Mutating a nanobody against a Bradyrhizobium DUF768 protein

The target was a DUF768 domain-containing protein from Bradyrhizobium.

Target sequence: MSTKVREFIDFWIENSIHAFDRIGAGGASQDVAELARRCIQMARDQGISERAINAEIGNLAEYIARELAAANKAETTRRQHEKGGRSEG

Starting nanobody, numbered sequentially along the chain: EVQLVESGGGLVQPGGSLTLSCAASGFTIKDYMMAWYRQAPGKKRELVAAISYRGGKLYMDSVKGRFTISRDNAKNSVYLQMNSLRAEDTAVYYCARYRGDFFVPASWGQGTLVTVSS

Predicted starting complex, target first:
Amino acid sequence: MSTKVREFIDFWIENSIHAFDRIGAGGASQDVAELARRCIQMARDQGISERAINAEIGNLAEYIARELAAANKAETTRRQHEKGGRSEG
Amino acid sequence: EVQLVESGGGLVQPGGSLTLSCAASGFTIKDYMMAWYRQAPGKKRELVAAISYRGGKLYMDSVKGRFTISRDNAKNSVYLQMNSLRAEDTAVYYCARYRGDFFVPASWGQGTLVTVSS
Repeated sequence: MSTKVREFIDFWIENSIHAFDRIGAGGASQDVAELARRCIQMARDQGISERAINAEIGNLAEYIARELAAANKAETTRRQHEKGGRSEG
Repeated sequence: EVQLVESGGGLVQPGGSLTLSCAASGFTIKDYMMAWYRQAPGKKRELVAAISYRGGKLYMDSVKGRFTISRDNAKNSVYLQMNSLRAEDTAVYYCARYRGDFFVPASWGQGTLVTVSS
């Protein structure tokens, strides 16, 4: 059932992947390997194997790295809009 | 301060139903994944159901199809509708908030006891 695995991954990513500006969460990390290990450990508590995760989304570490990069890029872009918010006025 | 207050537990016959409520204060539940946990005597605490900020839901296998997690953003509350209750559902149920990098309850309430007994 790929839906169960996908739902687990989606909510785990939503709780664990933050841009650099979200410092303050206990145990927060930008370390992809550490995040992947935490994800796999939590999945096992729900009866979901690493193999099932990889079958659903491909390489988990690469998926996490992409999500971190996207979150960080979005925050950087928002700050650039604030800093470059000069306009004819 | 973050607070979570559970209610709705009680004594019920097998096959019965209960609705658990969790009233949150000190934060907006819409921005967080929320969860229900339970702990039976002599057992480790286990995740029963979770609801993401995007509306995704996660259920442990033994409750799937019988339990429904939901939220009411206007009341800043989370609910667990429990149907077709069984003796193995007897436990103290706790509400928890996720914090993004791993499951961490912001605070544990006293829980609400559900007893399913004939």

All structures and binding outcomes here were predicted by computation, not measured.

The first variant changed L to N at position 58, in CDR2 of a starting design that had no reliable placement on the target. Taken alone, it was predicted to bind less tightly than that design, which remained the incumbent. It found no reliable placement either, so contacts could not explain the loss.

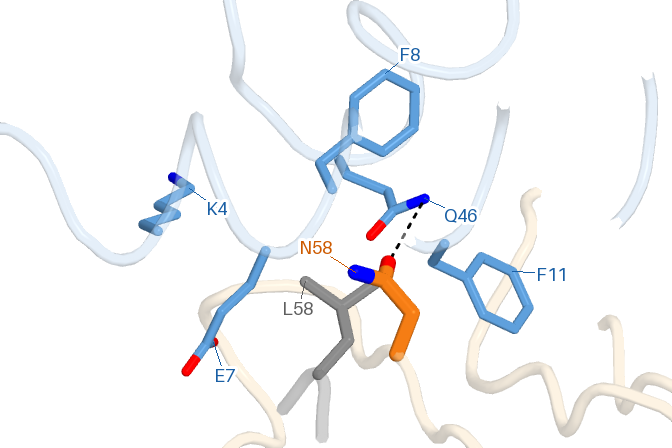
L to N at position 58, with the old side chain gray, the new one orange and target residues, including F8, F11 and Q46, blue. Throughout, dashed lines are the polar contacts of just the one model drawn; only those that persist from model to model count as bonds in the text.

Next came F to D at position 103 in CDR3, where the original contacts were likewise unknown. With it in place, the binder roughly matched the incumbent in predicted binding, and the mutation was dropped. D103 lay against target R38, a plausible charge pairing that brought no evident gain.

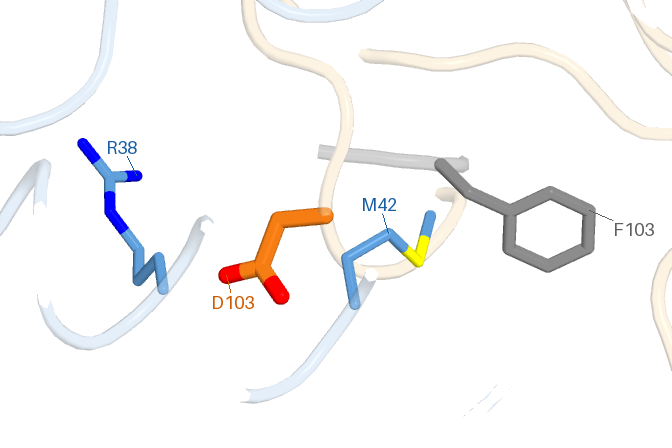
F to D at position 103, near target R38 and M42.

Another variant changed L to Y at position 58, again with no known contacts to lose. For predicted binding this was beneficial, and it became the incumbent. Y58 rested against target E7, F8, F11 and Q46, suggesting that its ring anchored the binder on the two phenylalanines.

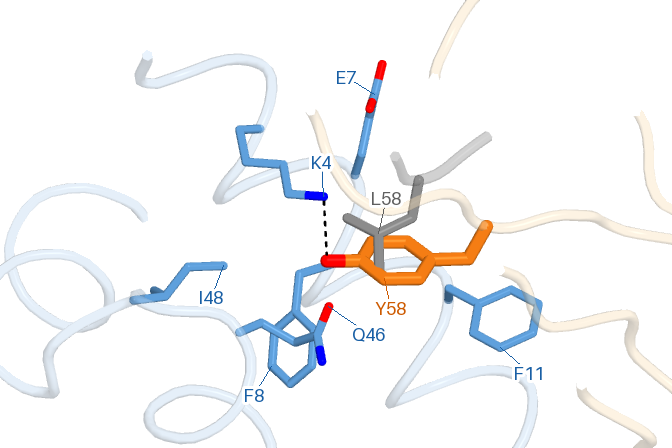
L to Y at position 58, near target E7, F8, F11 and Q46.

G to Y at position 56 replaced a CDR2 residue that grazed target F11. This variant was expected to bind far less tightly than the incumbent. It no longer docked convincingly, perhaps because so large a ring did not fit there.

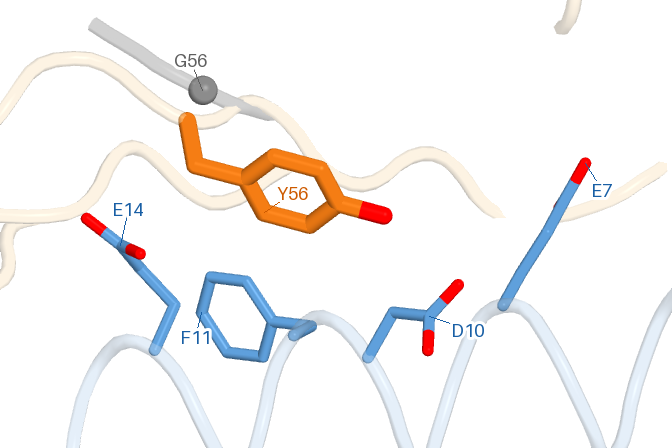
G to Y at position 56, near target D10, F11 and E14.

M to T at position 33 shortened a CDR1 side chain lying against target F11 and N15. With threonine in place, the binder outperformed the incumbent in the predictions and replaced it. T33 kept both contacts and hydrogen-bonded to N15, so a small polar group probably suited that amide. Binder Y58 also gained a hydrogen bond to target Q46, and binder R54 and D101 settled against target E14 and R38, respectively.

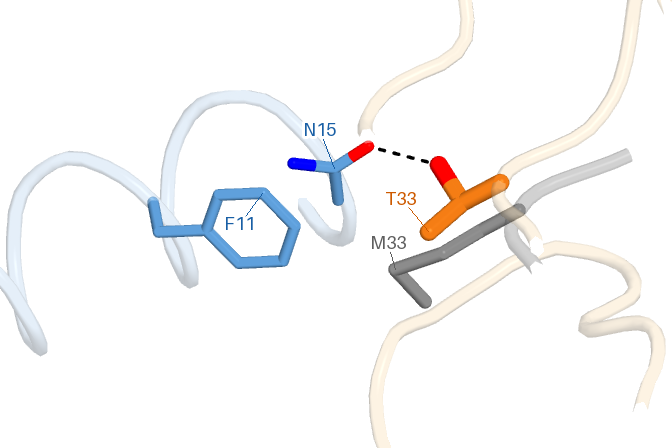
M to T at position 33, near target F11 and N15.

Y to H at position 58 was paired with D to K at position 101. Y58 had contacted target F8, F11 and Q46, while D101 touched target S16 and formed a salt bridge with R38. For modelled binding, the pair was severely detrimental. No dependable docking remained. A smaller ring and a positive charge facing arginine were both plausible causes.

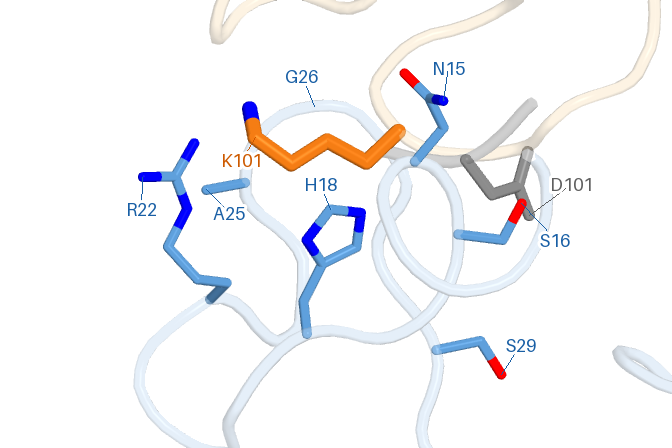
D to K at position 101, near target N15, S16 and H18.

One variant combined I to G at position 51, S to N at 52, R to H at 54 and R to T at 99. S52 had touched target F11 and hydrogen-bonded to E14 and N15, and R54 lay against E14. I51 and R99 only brushed the target. The variant was predicted to bind about as tightly as the incumbent and was not kept. N52 preserved the hydrogen bonds, which may explain the tolerance.

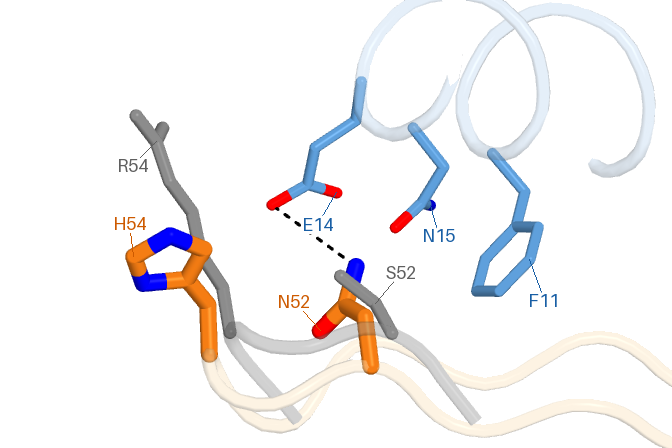
S to N at position 52 and R to H at 54, near target F11, E14 and N15.

F to D at position 103 returned, now replacing a ring that rested on target R38 and Q41. With it in place, the binder underperformed the incumbent in predicted binding. D103 formed a salt bridge with R38, but the Q41 contact disappeared and binder D101 lost its packing against R38. A second acid beside that arginine may have added too little to repay the lost packing.

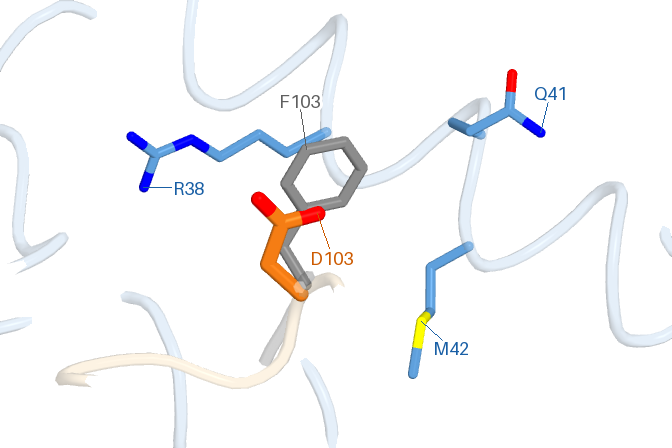
F to D at position 103, near target R38, Q41 and M42.

The next set was D to E at position 31, T to S at 33, G to L at 56 and F to Y at 102. D31 and G56 had made only glancing contact, and T33 met target F11 and N15. F102 nestled among target F11, W12, N15 and M42. As far as computed binding went, the set was detrimental. E31 gained a salt bridge to target R22 and L56 added packing, but S33 left F11, and Y102 lost F11 and W12. Those aromatic losses may have outweighed the gains.

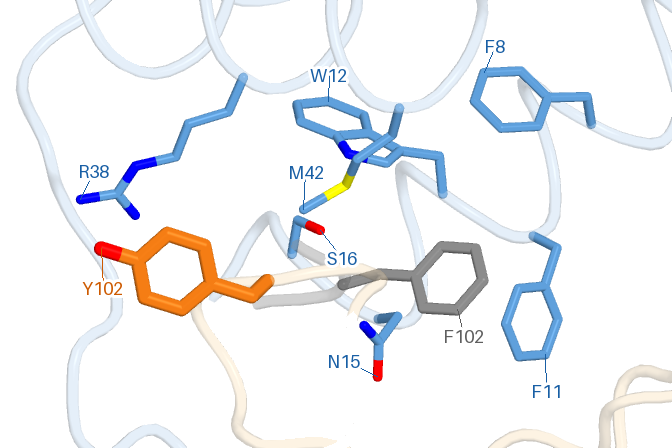
F to Y at position 102, near target F11, W12, N15 and M42.

D to Y at position 101 removed the acid that touched target S16 and paired with R38. Taken alone, it was predicted to make binding far weaker than the incumbent's. Y101 lay against target A28, S29 and R38, while binder S52 and F102 lost hydrogen bonds to target N15 and W12, respectively. Leaving R38 without an acidic partner was a likely cost.

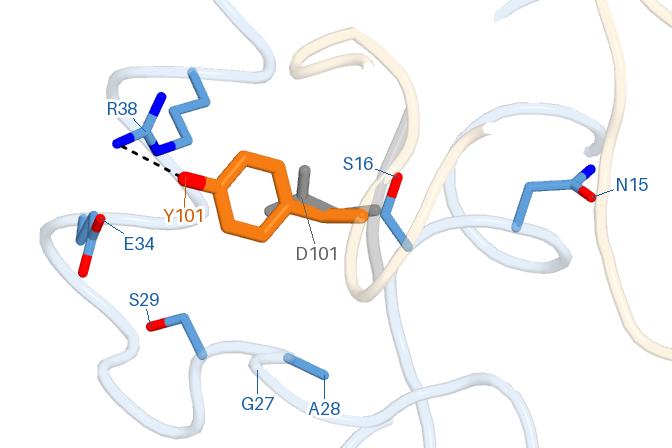
D to Y at position 101, near target A28, S29 and R38.

K to A at position 57 trimmed a residue that skimmed target F11. With alanine there, the binder roughly matched the incumbent in the predictions, and lysine stayed. A57 skimmed F11 too, so the long side chain apparently contributed little.

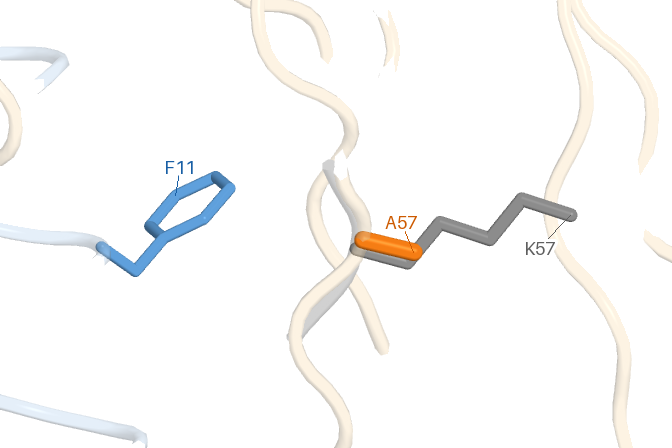
K to A at position 57, near target F11.

Y to F at position 53 came with F to I at position 103. Y53 had brushed target E14, N15, H18 and R22, and F103 rested on target R38 and Q41. For predicted binding, the pair was strongly detrimental. F53 met H18, I103 kept only R38, and binder S52 lost its hydrogen bond to N15. Either the missing hydroxyl or the missing ring could have been responsible.

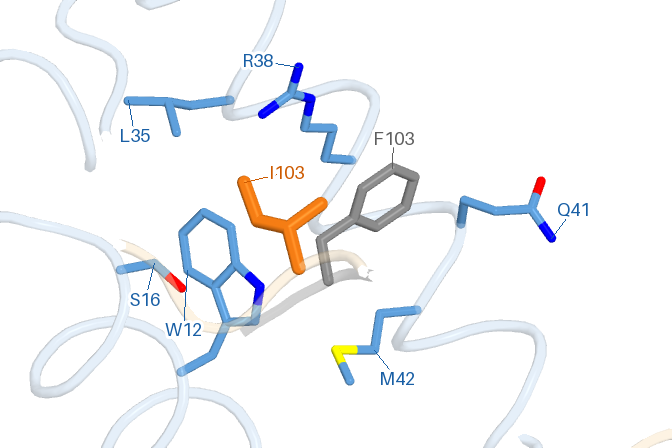
F to I at position 103, near target R38, Q41 and M42.

T to L at position 33 and A to V at position 50 enlarged two residues touching target F11, the first also hydrogen-bonded to target N15. The variant was expected to bind about as tightly as the incumbent and was set aside. V50 kept F11, while L33 touched N15 without a hydrogen bond. The contacts did not explain why this cost so little.

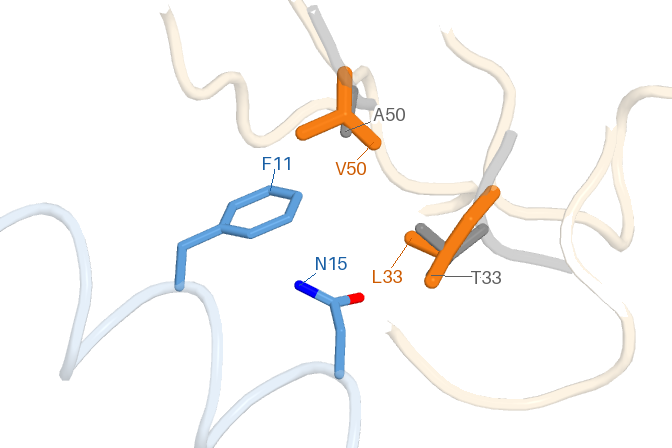
T to L at position 33 and A to V at 50, near target F11 and N15.

In CDR3, Y to F at position 98 accompanied G to D at position 100. Y98 had grazed target M42, and the G100 backbone hydrogen-bonded to target H18. With both in place, the binder outperformed the incumbent in computed binding and succeeded it. F98 made no lasting contact. D100 kept the H18 bond, reached target G26 and A28, and formed a salt bridge with target R22. This grip on the loop may have helped, although neither mutation was tested alone.

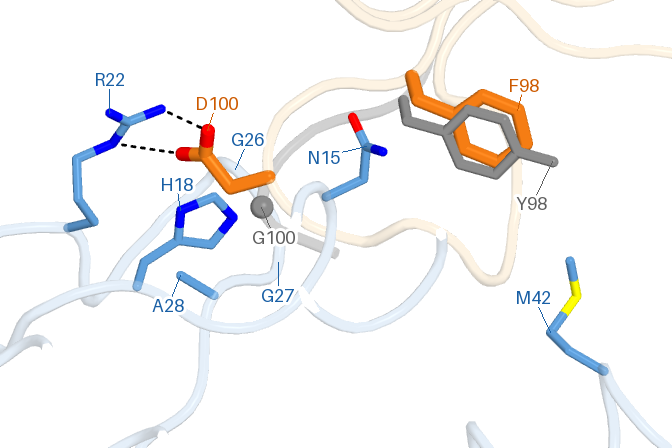
G to D at position 100 and Y to F at 98, near target H18, R22, G26 and M42.

R to H at position 99 and D to S at position 100 followed. R99 had leaned on target G26, and D100 engaged target H18, R22, G26 and A28. In terms of predicted binding, the pair was highly detrimental. H99 merely brushed target N15, and S100 kept only the backbone bond to H18, suggesting that the hold on the loop mattered.

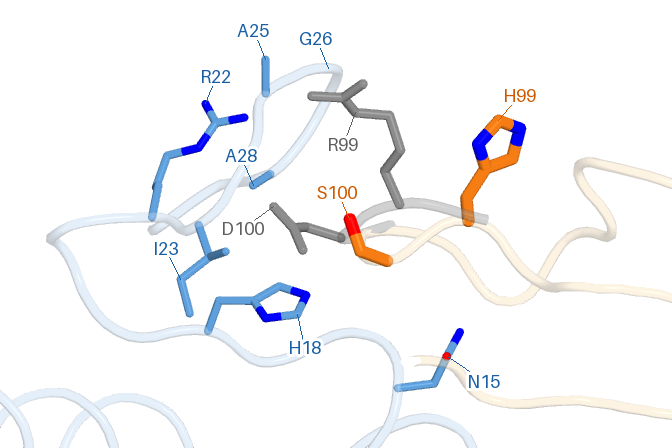
D to S at position 100 and R to H at 99, near target H18, R22, G26 and A28.

Another variant joined Y to R at position 53, G to T at 56, D to Y at 101 and F to D at 103. Y53 and G56 had made light contact, D101 met target G27 and paired with R38, and F103 covered target R38, Q41 and M42. The variant was predicted to bind more tightly than the incumbent and took its place. R53 stayed peripheral, while T56 touched target F11 and hydrogen-bonded to E14. Y101 spread over target S16, A28, L35 and R38 and bonded to the S29 backbone, and D103 supplied the R38 salt bridge. The mutations at 101 and 103 had each hurt alone, so D103 may have freed position 101 for a ring, though the CDR2 changes could also have contributed.

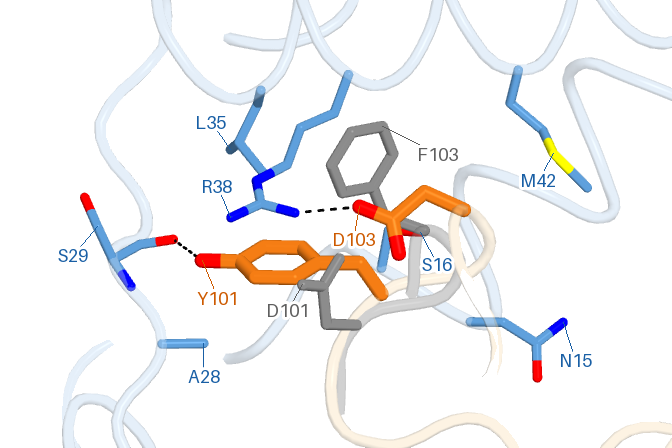
D to Y at position 101 and F to D at 103, near target S16, S29, L35 and R38.

Y to R at position 58 and Y to Q at position 101 replaced one ring lying on target E7, F8 and F11 and another on target S16, A28, L35 and R38. With these in place, the binder fell far below the incumbent in predicted binding. Its placement became uncertain, probably because flexible polar chains could not stand in for one or both rings.

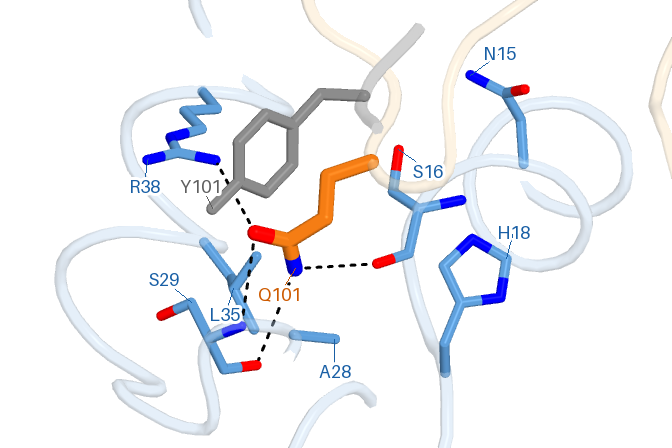
Y to Q at position 101, near target S16, A28, L35 and R38.

T to S at position 56 was combined with F to L at position 102. T56 had met target F11 and E14, and F102 sat among target F8, F11, W12 and M42. For modelled binding, the pair was sharply detrimental. S56 preserved its contacts, whereas L102 gained target N15 but lost F8 and the backbone bond to W12. That hinted at a need for the ring, without isolating it.

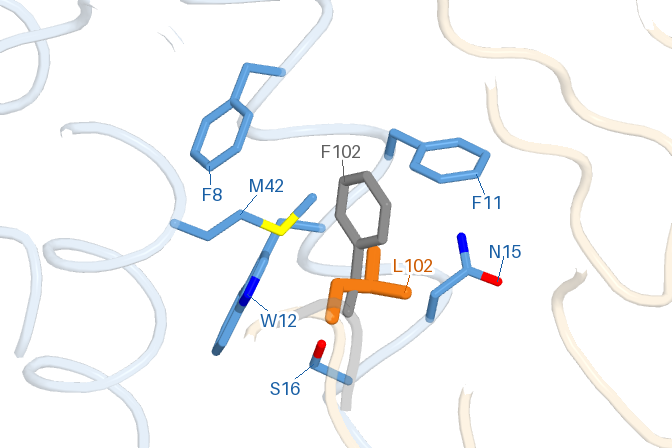
F to L at position 102, near target F8, F11, W12 and M42.

The best design carried T33, R53, T56, Y58, F98, D100, Y101 and D103, and was predicted to bind far better than the start, with a confidently modelled interface.

Final sequence: EVQLVESGGGLVQPGGSLTLSCAASGFTIKDYTMAWYRQAPGKKRELVAAISRRGTKYYMDSVKGRFTISRDNAKNSVYLQMNSLRAEDTAVYYCARFRDYFDVPASWGQGTLVTVSS

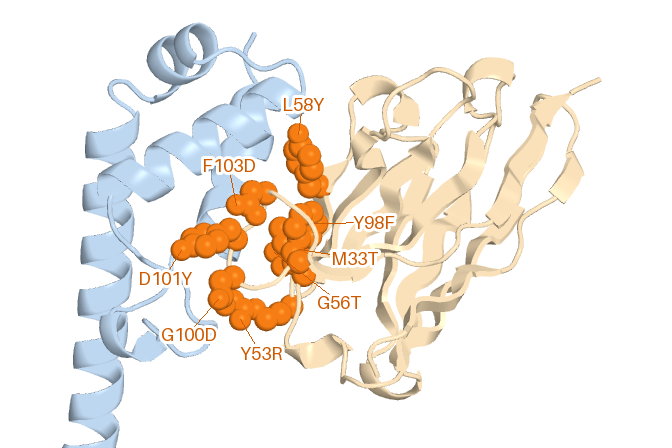
The final complex, with the target pale blue, the binder pale orange and side chains that differ from the start as orange spheres.

Overall, the predictions favored aromatic cover for the target's F8, F11, W12 and M42 patch, supplied by binder Y58 and F102. Beside it they favored small hydrogen-bonding residues, with binder T33 facing target N15, and S52 and T56 facing target E14. In CDR3 they favored D100 against the target's H18 loop and an acid for target R38, best arranged as D103 alongside Y101. Binder R54, D61 and K64 added salt bridges to target E14, K4 and E7, respectively, though their individual worth was untested. The predictions disfavored a bulky ring at 56, leaving R38 without an acid, and variants that replaced Y58, D100 or F102, although those replacements always came with other mutations.